Side-chain swaps in a minibinder against a transposase IS200-like protein

The target is a transposase IS200-like domain-containing protein from bacteria of the candidate phyla.

Target sequence: MRKKHRDSQKRIYIPNVCYFLTTNTLQRYPYFMEPIFCEIFMENLKLCKELKGFELYGWFLGYDHIHLQIKSGECFSYSGIMHFLKRNFSHNINLIMGYIEGADNYPRLQFRGILKKYRTQFLQKYPHSHPFPQFRWQKSYHDHYIRDEHDFMIHLKYLEYQILKHNMSKDWKYTFLNPEYEDLLDDSY

Starting minibinder sequence: MLTDQELEHAARDIKFHARMAAQDVAGDMIALAGGDDELDEKIEKALKDFLDRVSDIVDEALEKAKQ

Folding the sequences together gives this model.
Amino acid sequence: MRKKHRDSQKRIYIPNVCYFLTTNTLQRYPYFMEPIFCEIFMENLKLCKELKGFELYGWFLGYDHIHLQIKSGECFSYSGIMHFLKRNFSHNINLIMGYIEGADNYPRLQFRGILKKYRTQFLQKYPHSHPFPQFRWQKSYHDHYIRDEHDFMIHLKYLEYQILKHNMSKDWKYTFLNPEYEDLLDDSY
Amino acid sequence: MLTDQELEHAARDIKFHARMAAQDVAGDMIALAGGDDELDEKIEKALKDFLDRVSDIVDEALEKAKQ
Repeated sequence: MRKKHRDSQKRIYIPNVCYFLTTNTLQRYPYFMEPIFCEIFMENLKLCKELKGFELYGWFLGYDHIHLQIKSGECFSYSGIMHFLKRNFSHNINLIMGYIEGADNYPRLQFRGILKKYRTQFLQKYPHSHPFPQFRWQKSYHDHYIRDEHDFMIHLKYLEYQILKHNMSKDWKYTFLNPEYEDLLDDSY
Repeated sequence: MLTDQELEHAARDIKFHARMAAQDVAGDMIALAGGDDELDEKIEKALKDFLDRVSDIVDEALEKAKQ
């Protein structure tokens, strides 16, 4: 298991351009009570990180919202990163649920197989109909510029607290605290 | 007695907690609004105005405590 940060480097936990970001599902509909949608979100987060090159220090996926603690790179602003993540996820989950149809609407070839897998699982679980409205995010999101180590740490502690705060199941997987997702995390040097 | 640095950290913690709580409430208010764009805009403005007022009062309290 890889450590969250490296002991041999200087200990600088607060980057100069780190942001704490929050976005809610439209009307707080609890889409993420469905694990299939959680898995799709994690695949989209991984893809977004690969394509946009941001550093990820903490995250939490709640039933009706997400939190991300990130540092943007040189090529893409945090607002551009959030726009891509939100738009790409909305498109993909609506394909899975059947609100968007047609082969031309499937993403890049590599990600297409992932979506077809989850659509198959979704249709097996909901063979006749499903209860979910068409997915949308709340129109805006909240951003906070993290300027120093104290601010960085208090926001990470807030992310650690999220499972308790929202009374999530004890084995909730979709938190940066889960070692299974450690490869998504960056050191804060 | 708290140092100036400790007071500054306490003030930022208060602003942090206010922000997170107020954003939670605003999200619930927006959900209640049912997609009404005019109500959504009023809610976001009220959130911003509230946090600005909290920030001003906390900053005033911080400066008085440092004296």

All structures and binding outcomes described here are computed predictions, and none comes from an assay.

With Phe16Met+Gly27Val+Ala31Gln+Glu44Ala, predicted binding comes out weaker than for the starting design. Three swaps lie in the binder's first helix and Glu44Ala in its second. Neither sequence can be placed reliably on the target, so no contact explains the decline, and the start remains the working design.

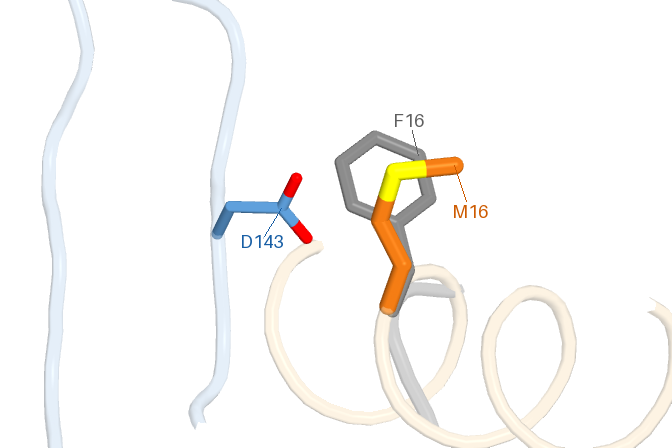
Phe16Met near target Asp143, with the old binder overlaid on the new pose; in the close-ups the old side chain is gray, the new one orange and target residues blue. Here and below, any dashes link polar atoms that lie close in one sampled model; the description keeps to bonds found in a majority of the models.

Binding-wise, the His9Asn mutant is predicted to be essentially unchanged. The original histidine, early in the first helix, has no dependable placement, while the smaller asparagine rests against target His150. That contact brings no clear gain, and the swap is not kept.

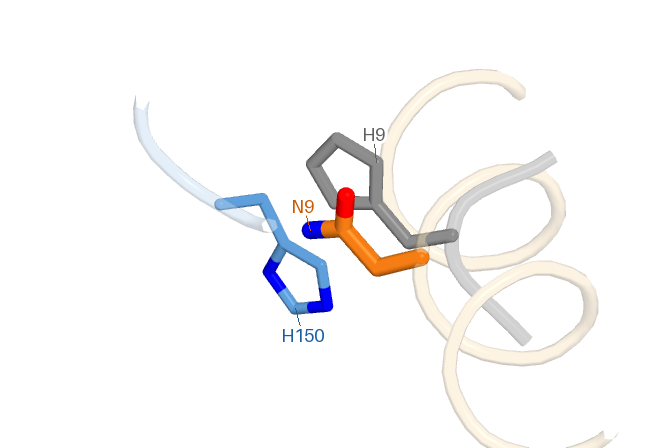
His9Asn beside target His150.

Asp24Tyr weakens predicted affinity for the target. It replaces a short acidic side chain on the first helix with a large aromatic one. The binder's position is uncertain both before and after, leaving the cause open.

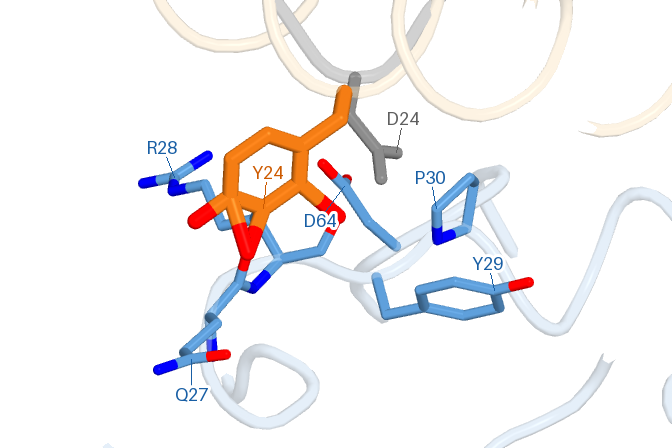
Asp24Tyr with target Gln27, Arg28, Tyr29, Pro30 and Asp64, the old binder overlaid on the new pose.

Arg12Asn+Gly27Lys+Asp28Asn+Gly35Phe counts as a loss for predicted binding. The mutant rearranges charge along the first helix and puts a bulky ring in the loop between the helices. It has no trustworthy pose, and the effects of the four swaps cannot be separated.

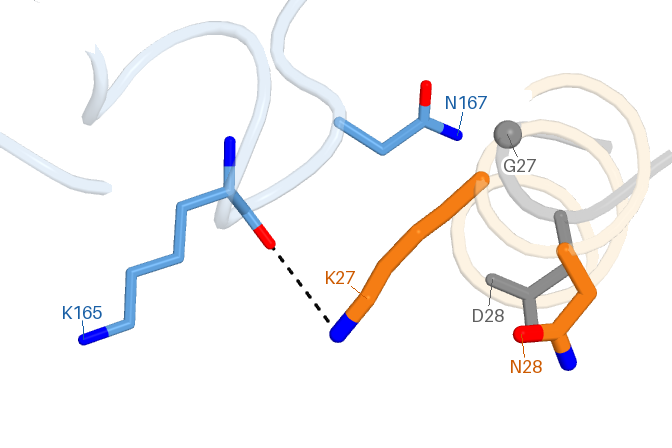
Gly27Lys and Asp28Asn with target Lys165 and Asn167, the old binder overlaid on the new pose.

As far as modelled binding goes, Asp13Phe+Arg19Phe+Asp24Tyr+Leu47Asp is detrimental. Three charged residues on the first helix become aromatic, and a leucine on the second becomes acidic, with no settled binding mode emerging. Asp24Tyr is unfavorable alone and may contribute here.

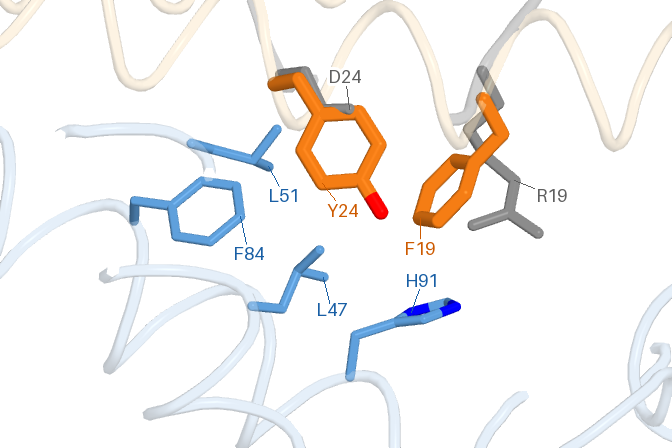
Asp24Tyr and Arg19Phe with target Leu47, Leu51, Phe84 and His91, the old binder overlaid on the new pose.

With Gly27Asn, computed binding is about equal to that of the working design. The swap gives this first-helix position a small, neutral amide capable of hydrogen bonding, but the binder still finds no definite seat on the target.

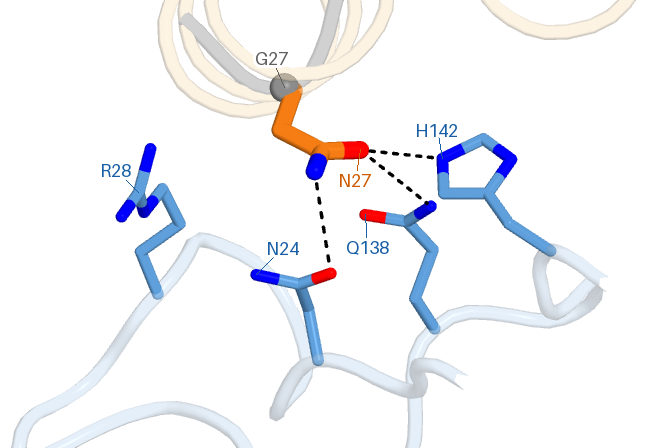
Gly27Asn with target Asn24, Arg28, Gln138 and His142, the old binder overlaid on the new pose.

In predicted binding, the His9Ser mutant is also about level. No dependable contact appears for the serine. Together with the asparagine result, this suggests that the histidine ring at binder position 9 contributes little in this background.

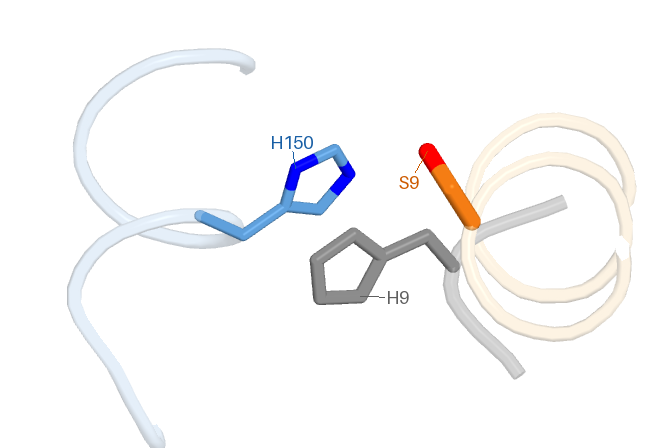
His9Ser beside target His150.

Arg12Phe+Arg19Trp+Asp28Glu+Leu47Tyr lowers the expected affinity. Both helices gain aromatic bulk, and the first loses two positive charges. The placement stays unresolved, so the loss cannot be traced to any contact or single swap.

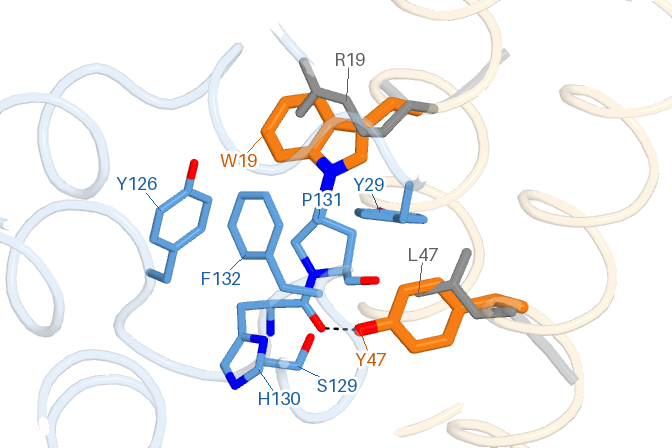
Arg19Trp and Leu47Tyr with target Tyr29, Tyr126, Ser129, His130, Pro131 and Phe132, the old binder overlaid on the new pose.

Gly27Trp rates as neutral for predicted binding. Exchanging the smallest residue for the largest leaves the pose as uncertain as before. Added bulk at binder position 27 is apparently not enough to anchor the helix.

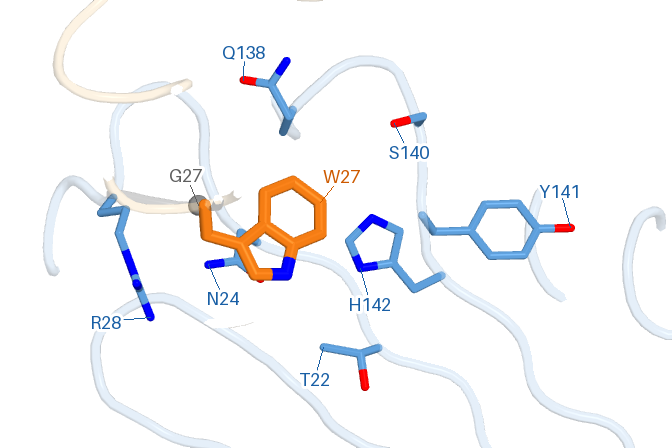
Gly27Trp with target Thr22, Asn24, Arg28, Gln138, Ser140, Tyr141 and His142.

For modelled binding, Asp13Gly+Asp28Asn+Ala31Glu+Glu44Phe is unfavorable. Glycine generally destabilizes a helix, which could matter at binder position 13, but the other swaps are not isolated and there are no reliable contacts to compare. The working design is still the starting sequence.

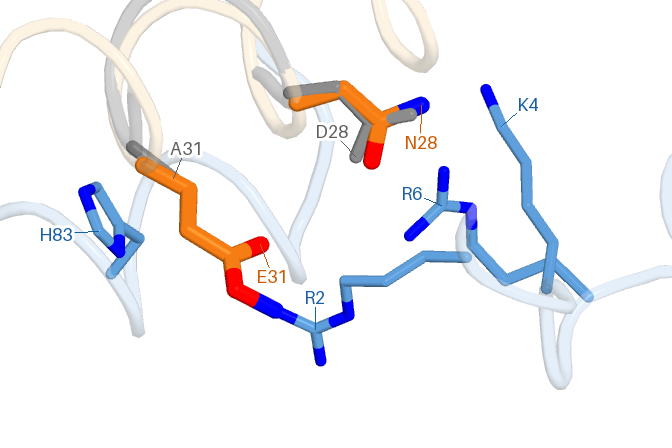
Ala31Glu and Asp28Asn with target Arg2, Lys4, Arg6 and His83, the old binder overlaid on the new pose.

With Gly27Asp, predicted binding comes out stronger than for the working design. The binder now has a defined pose, in which the new aspartate hydrogen-bonds to target Asn24, Gln138 and His142 and also lies against Asn24 and His142. A short carboxylate is well suited to accepting hydrogen bonds from such a cluster of amide and imidazole groups. Because asparagine is nearly the same size and gives no gain, the charged acceptor is probably what matters. This mutant becomes the working design.

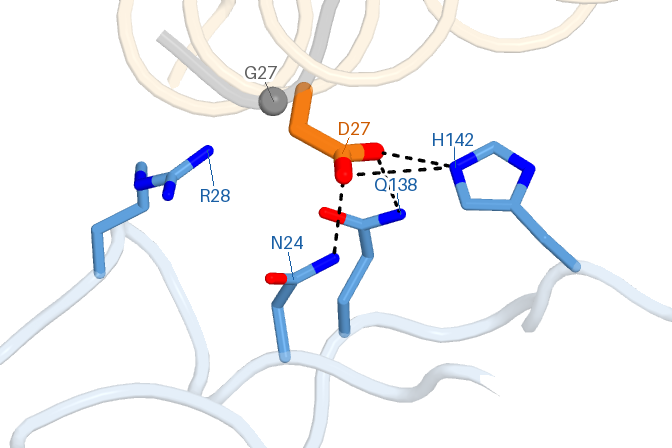
Gly27Asp with target Asn24, Arg28, Gln138 and His142.

Binding-wise, the Ala31Leu mutant is predicted to be impaired. Binder Ala31, one helical turn beyond the new aspartate, sits against Gln27 and Arg28 in a target loop, and with leucine the pose becomes unreliable. The likely reason is that there is room here only for a small side chain. The earlier combinations containing glutamine or glutamate at this position fit that reading without testing it directly. Alanine stays.

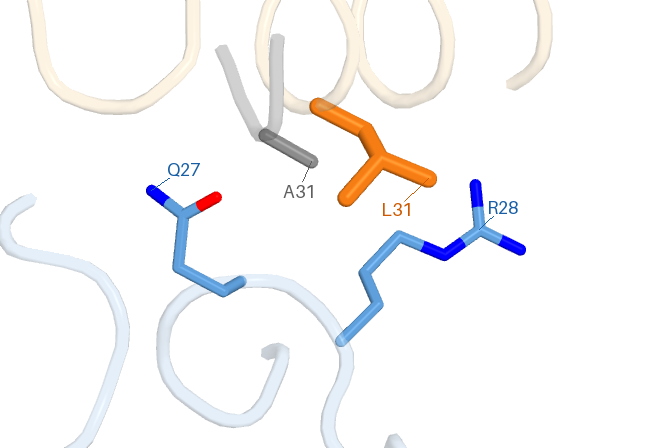
Ala31Leu with target Gln27 and Arg28.

Asp37Glu leaves predicted affinity about where it is. The aspartate, at the start of the binder's second helix, only grazes target Lys139, and the glutamate does the same. The extra methylene keeps the charge and gains no useful contact, so the swap is not adopted.

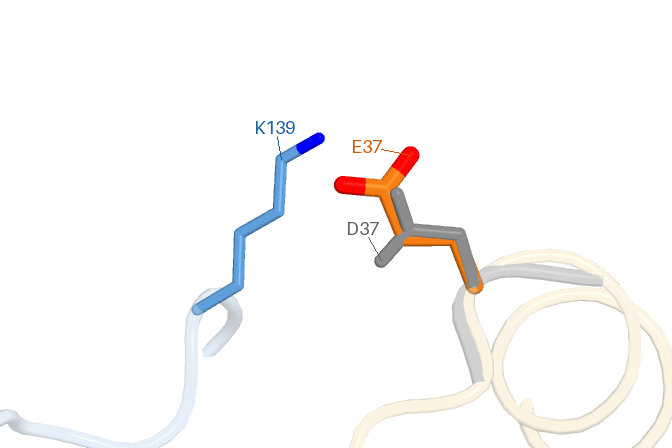
Asp37Glu with target Lys139, the old binder overlaid on the new pose.

Arg12Glu is a large gain for predicted binding. Binder Arg12 forms a salt bridge with target Asp148 and leans on His150. The glutamate keeps the His150 contact but puts a negative charge near Asp148, which would ordinarily be unfavorable. These contacts do not explain the improvement, although they show that a salt bridge in a model need not mark the best residue for a position. The working design now carries Gly27Asp+Arg12Glu.

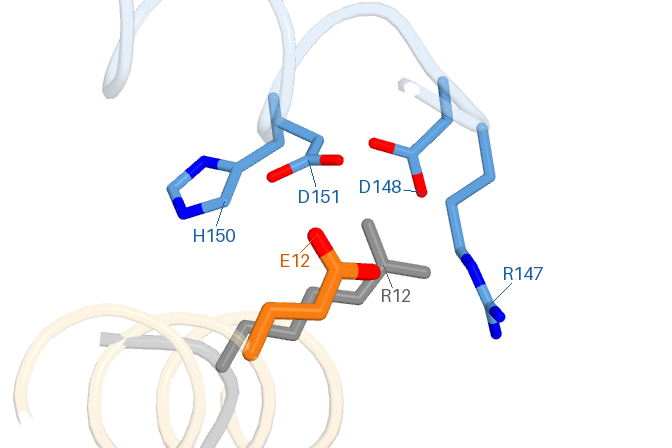
Arg12Glu with target Arg147, Asp148, His150 and Asp151.

As far as computed binding goes, Glu12Tyr+Phe16Met+Met20Lys+Leu47Asn is strongly detrimental. In the working design, binder Glu12 touches target His150, Phe16 lies across Ile154, His155 and Tyr158, and Met20 rests on Tyr158, all on one target helix. Binder Leu47 only brushes target His142. The mutant has no dependable pose. Disruption of the nonpolar contact formed by Phe16 and Met20 is a plausible cause, but the loss of Glu12 or an effect of Leu47Asn on the fold could also contribute.

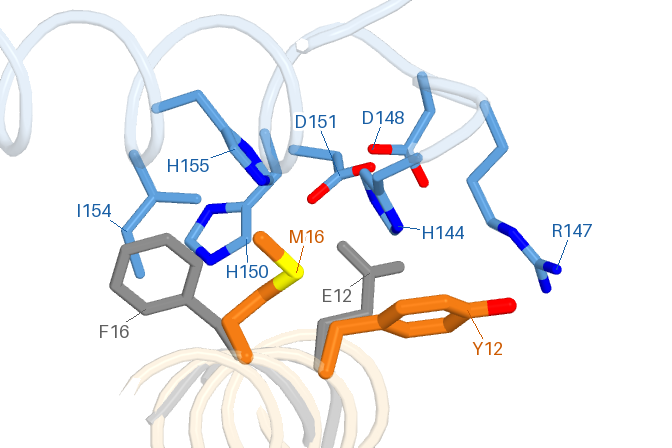
Glu12Tyr and Phe16Met with target His144, Arg147, Asp148, His150, Asp151, Ile154 and His155, the mutant overlaid on the earlier design's pose.

With Phe16Leu, predicted binding is far weaker than for the working design. This single swap removes the ring that covers target Ile154, His155 and Tyr158, and the defined pose is lost. Leucine is also hydrophobic, so the patch appears to need the broad, flat face of an aromatic side chain. Both combinations containing Phe16Met fare poorly as well, consistent with that inference. Phenylalanine is retained.

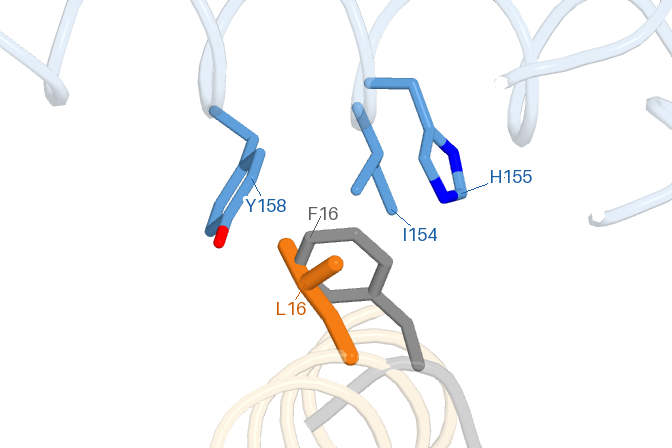
Phe16Leu with target Ile154, His155 and Tyr158.

In modelled binding, the His9Asn+Asp28Asn+Glu44His+Asp52Trp mutant is improved. Binder Asn9 touches target His150, as the histidine does, and Asn28 hydrogen-bonds to target Arg28 in place of the aspartate's salt bridge. On the second helix, His44 rests on target Ser140, replacing the glutamate's hydrogen bond. Trp52 reaches target Lys4 and His5, where the aspartate has no lasting contact.

The pose also shifts. Binder Asp24 exchanges its salt bridge to target Lys165 for one to target Arg28, while binder Asp37 pairs with target Arg136 and settles against Lys139. The added tryptophan surface and the rearranged charge pairs may each help, but no swap can be credited individually; His9Asn alone is neutral in the starting background. All four enter the working design.

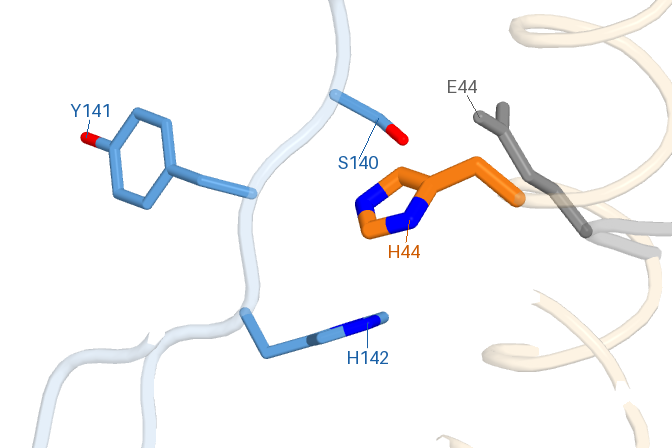
Glu44His with target Ser140, Tyr141 and His142.

Asp27Tyr+Asn28Glu+Gly35Met+Asp37Trp sharply reduces predicted affinity. The mutant gives up the hydrogen bonds from binder Asp27 to target Asn24, Gln138 and His142, along with the salt bridge from binder Asp37 to target Arg136. It also alters binder Asn28, a partner of target Arg28, and the loop glycine that skims target Leu26 and Gln27. No reliable pose remains. Removal of Asp27 is a likely contributor, given its benefit as a single swap, although the other three may add to the loss. The mutant is discarded.

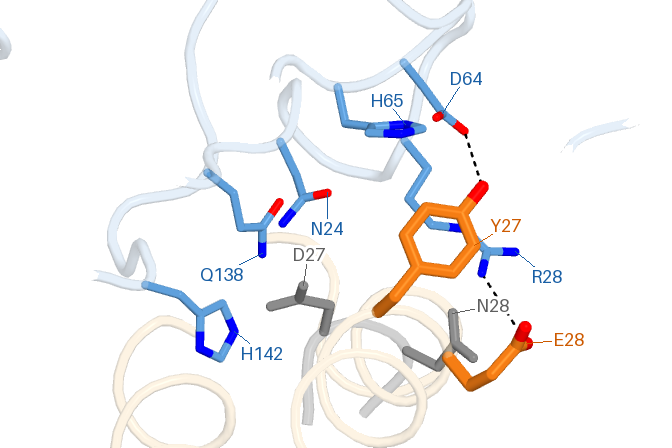
Asp27Tyr and Asn28Glu with target Asn24, Arg28, Asp64, His65, Gln138 and His142.

The best design overall carries His9Asn+Arg12Glu+Gly27Asp+Asp28Asn+Glu44His+Asp52Trp. It is predicted to bind far better than the start, and its modelled interface is well defined.

Final minibinder sequence: MLTDQELENAAEDIKFHARMAAQDVADNMIALAGGDDELDEKIHKALKDFLWRVSDIVDEALEKAKQ

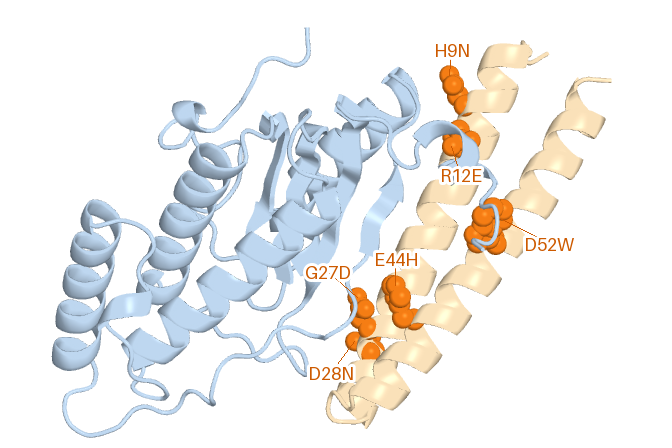
The final complex, with the target in pale blue, the binder in pale orange and the side chains that differ from the start as orange spheres.

The predictions favor a binder with two anchors on its first helix: an aromatic ring at position 16 against target Ile154, His155 and Tyr158, and an aspartate at position 27 among target Asn24, Gln138 and His142. They also favor a small residue at binder position 31, next to target Gln27, and strongly prefer glutamate to arginine at position 12. That preference remains unexplained, since the glutamate lies near target Asp151 in the final model.

The supporting contacts are less directly tested. On the binder's first helix, Asp13 hydrogen-bonds to target His150, Arg19 hydrogen-bonds to His144 and His155, and Met20 extends the nonpolar contact with Tyr158. Binder Asp24 and Asn28 both engage target Arg28. The second helix largely offers complementary charges, with binder Asp37 facing target Arg136, Glu41 facing Lys139 and Lys48 facing Asp143. Binder Asp40 hydrogen-bonds to the target loop at Lys139 and Ser140, His44 rests on that serine, and Trp52 covers target Lys4 and His5.

The predictions argue against an aliphatic replacement for binder Phe16, extra bulk at position 31 and, in the starting background, tyrosine at position 24. They favor keeping a short acid at position 27, where neither a neutral amide nor a large ring reproduces its benefit.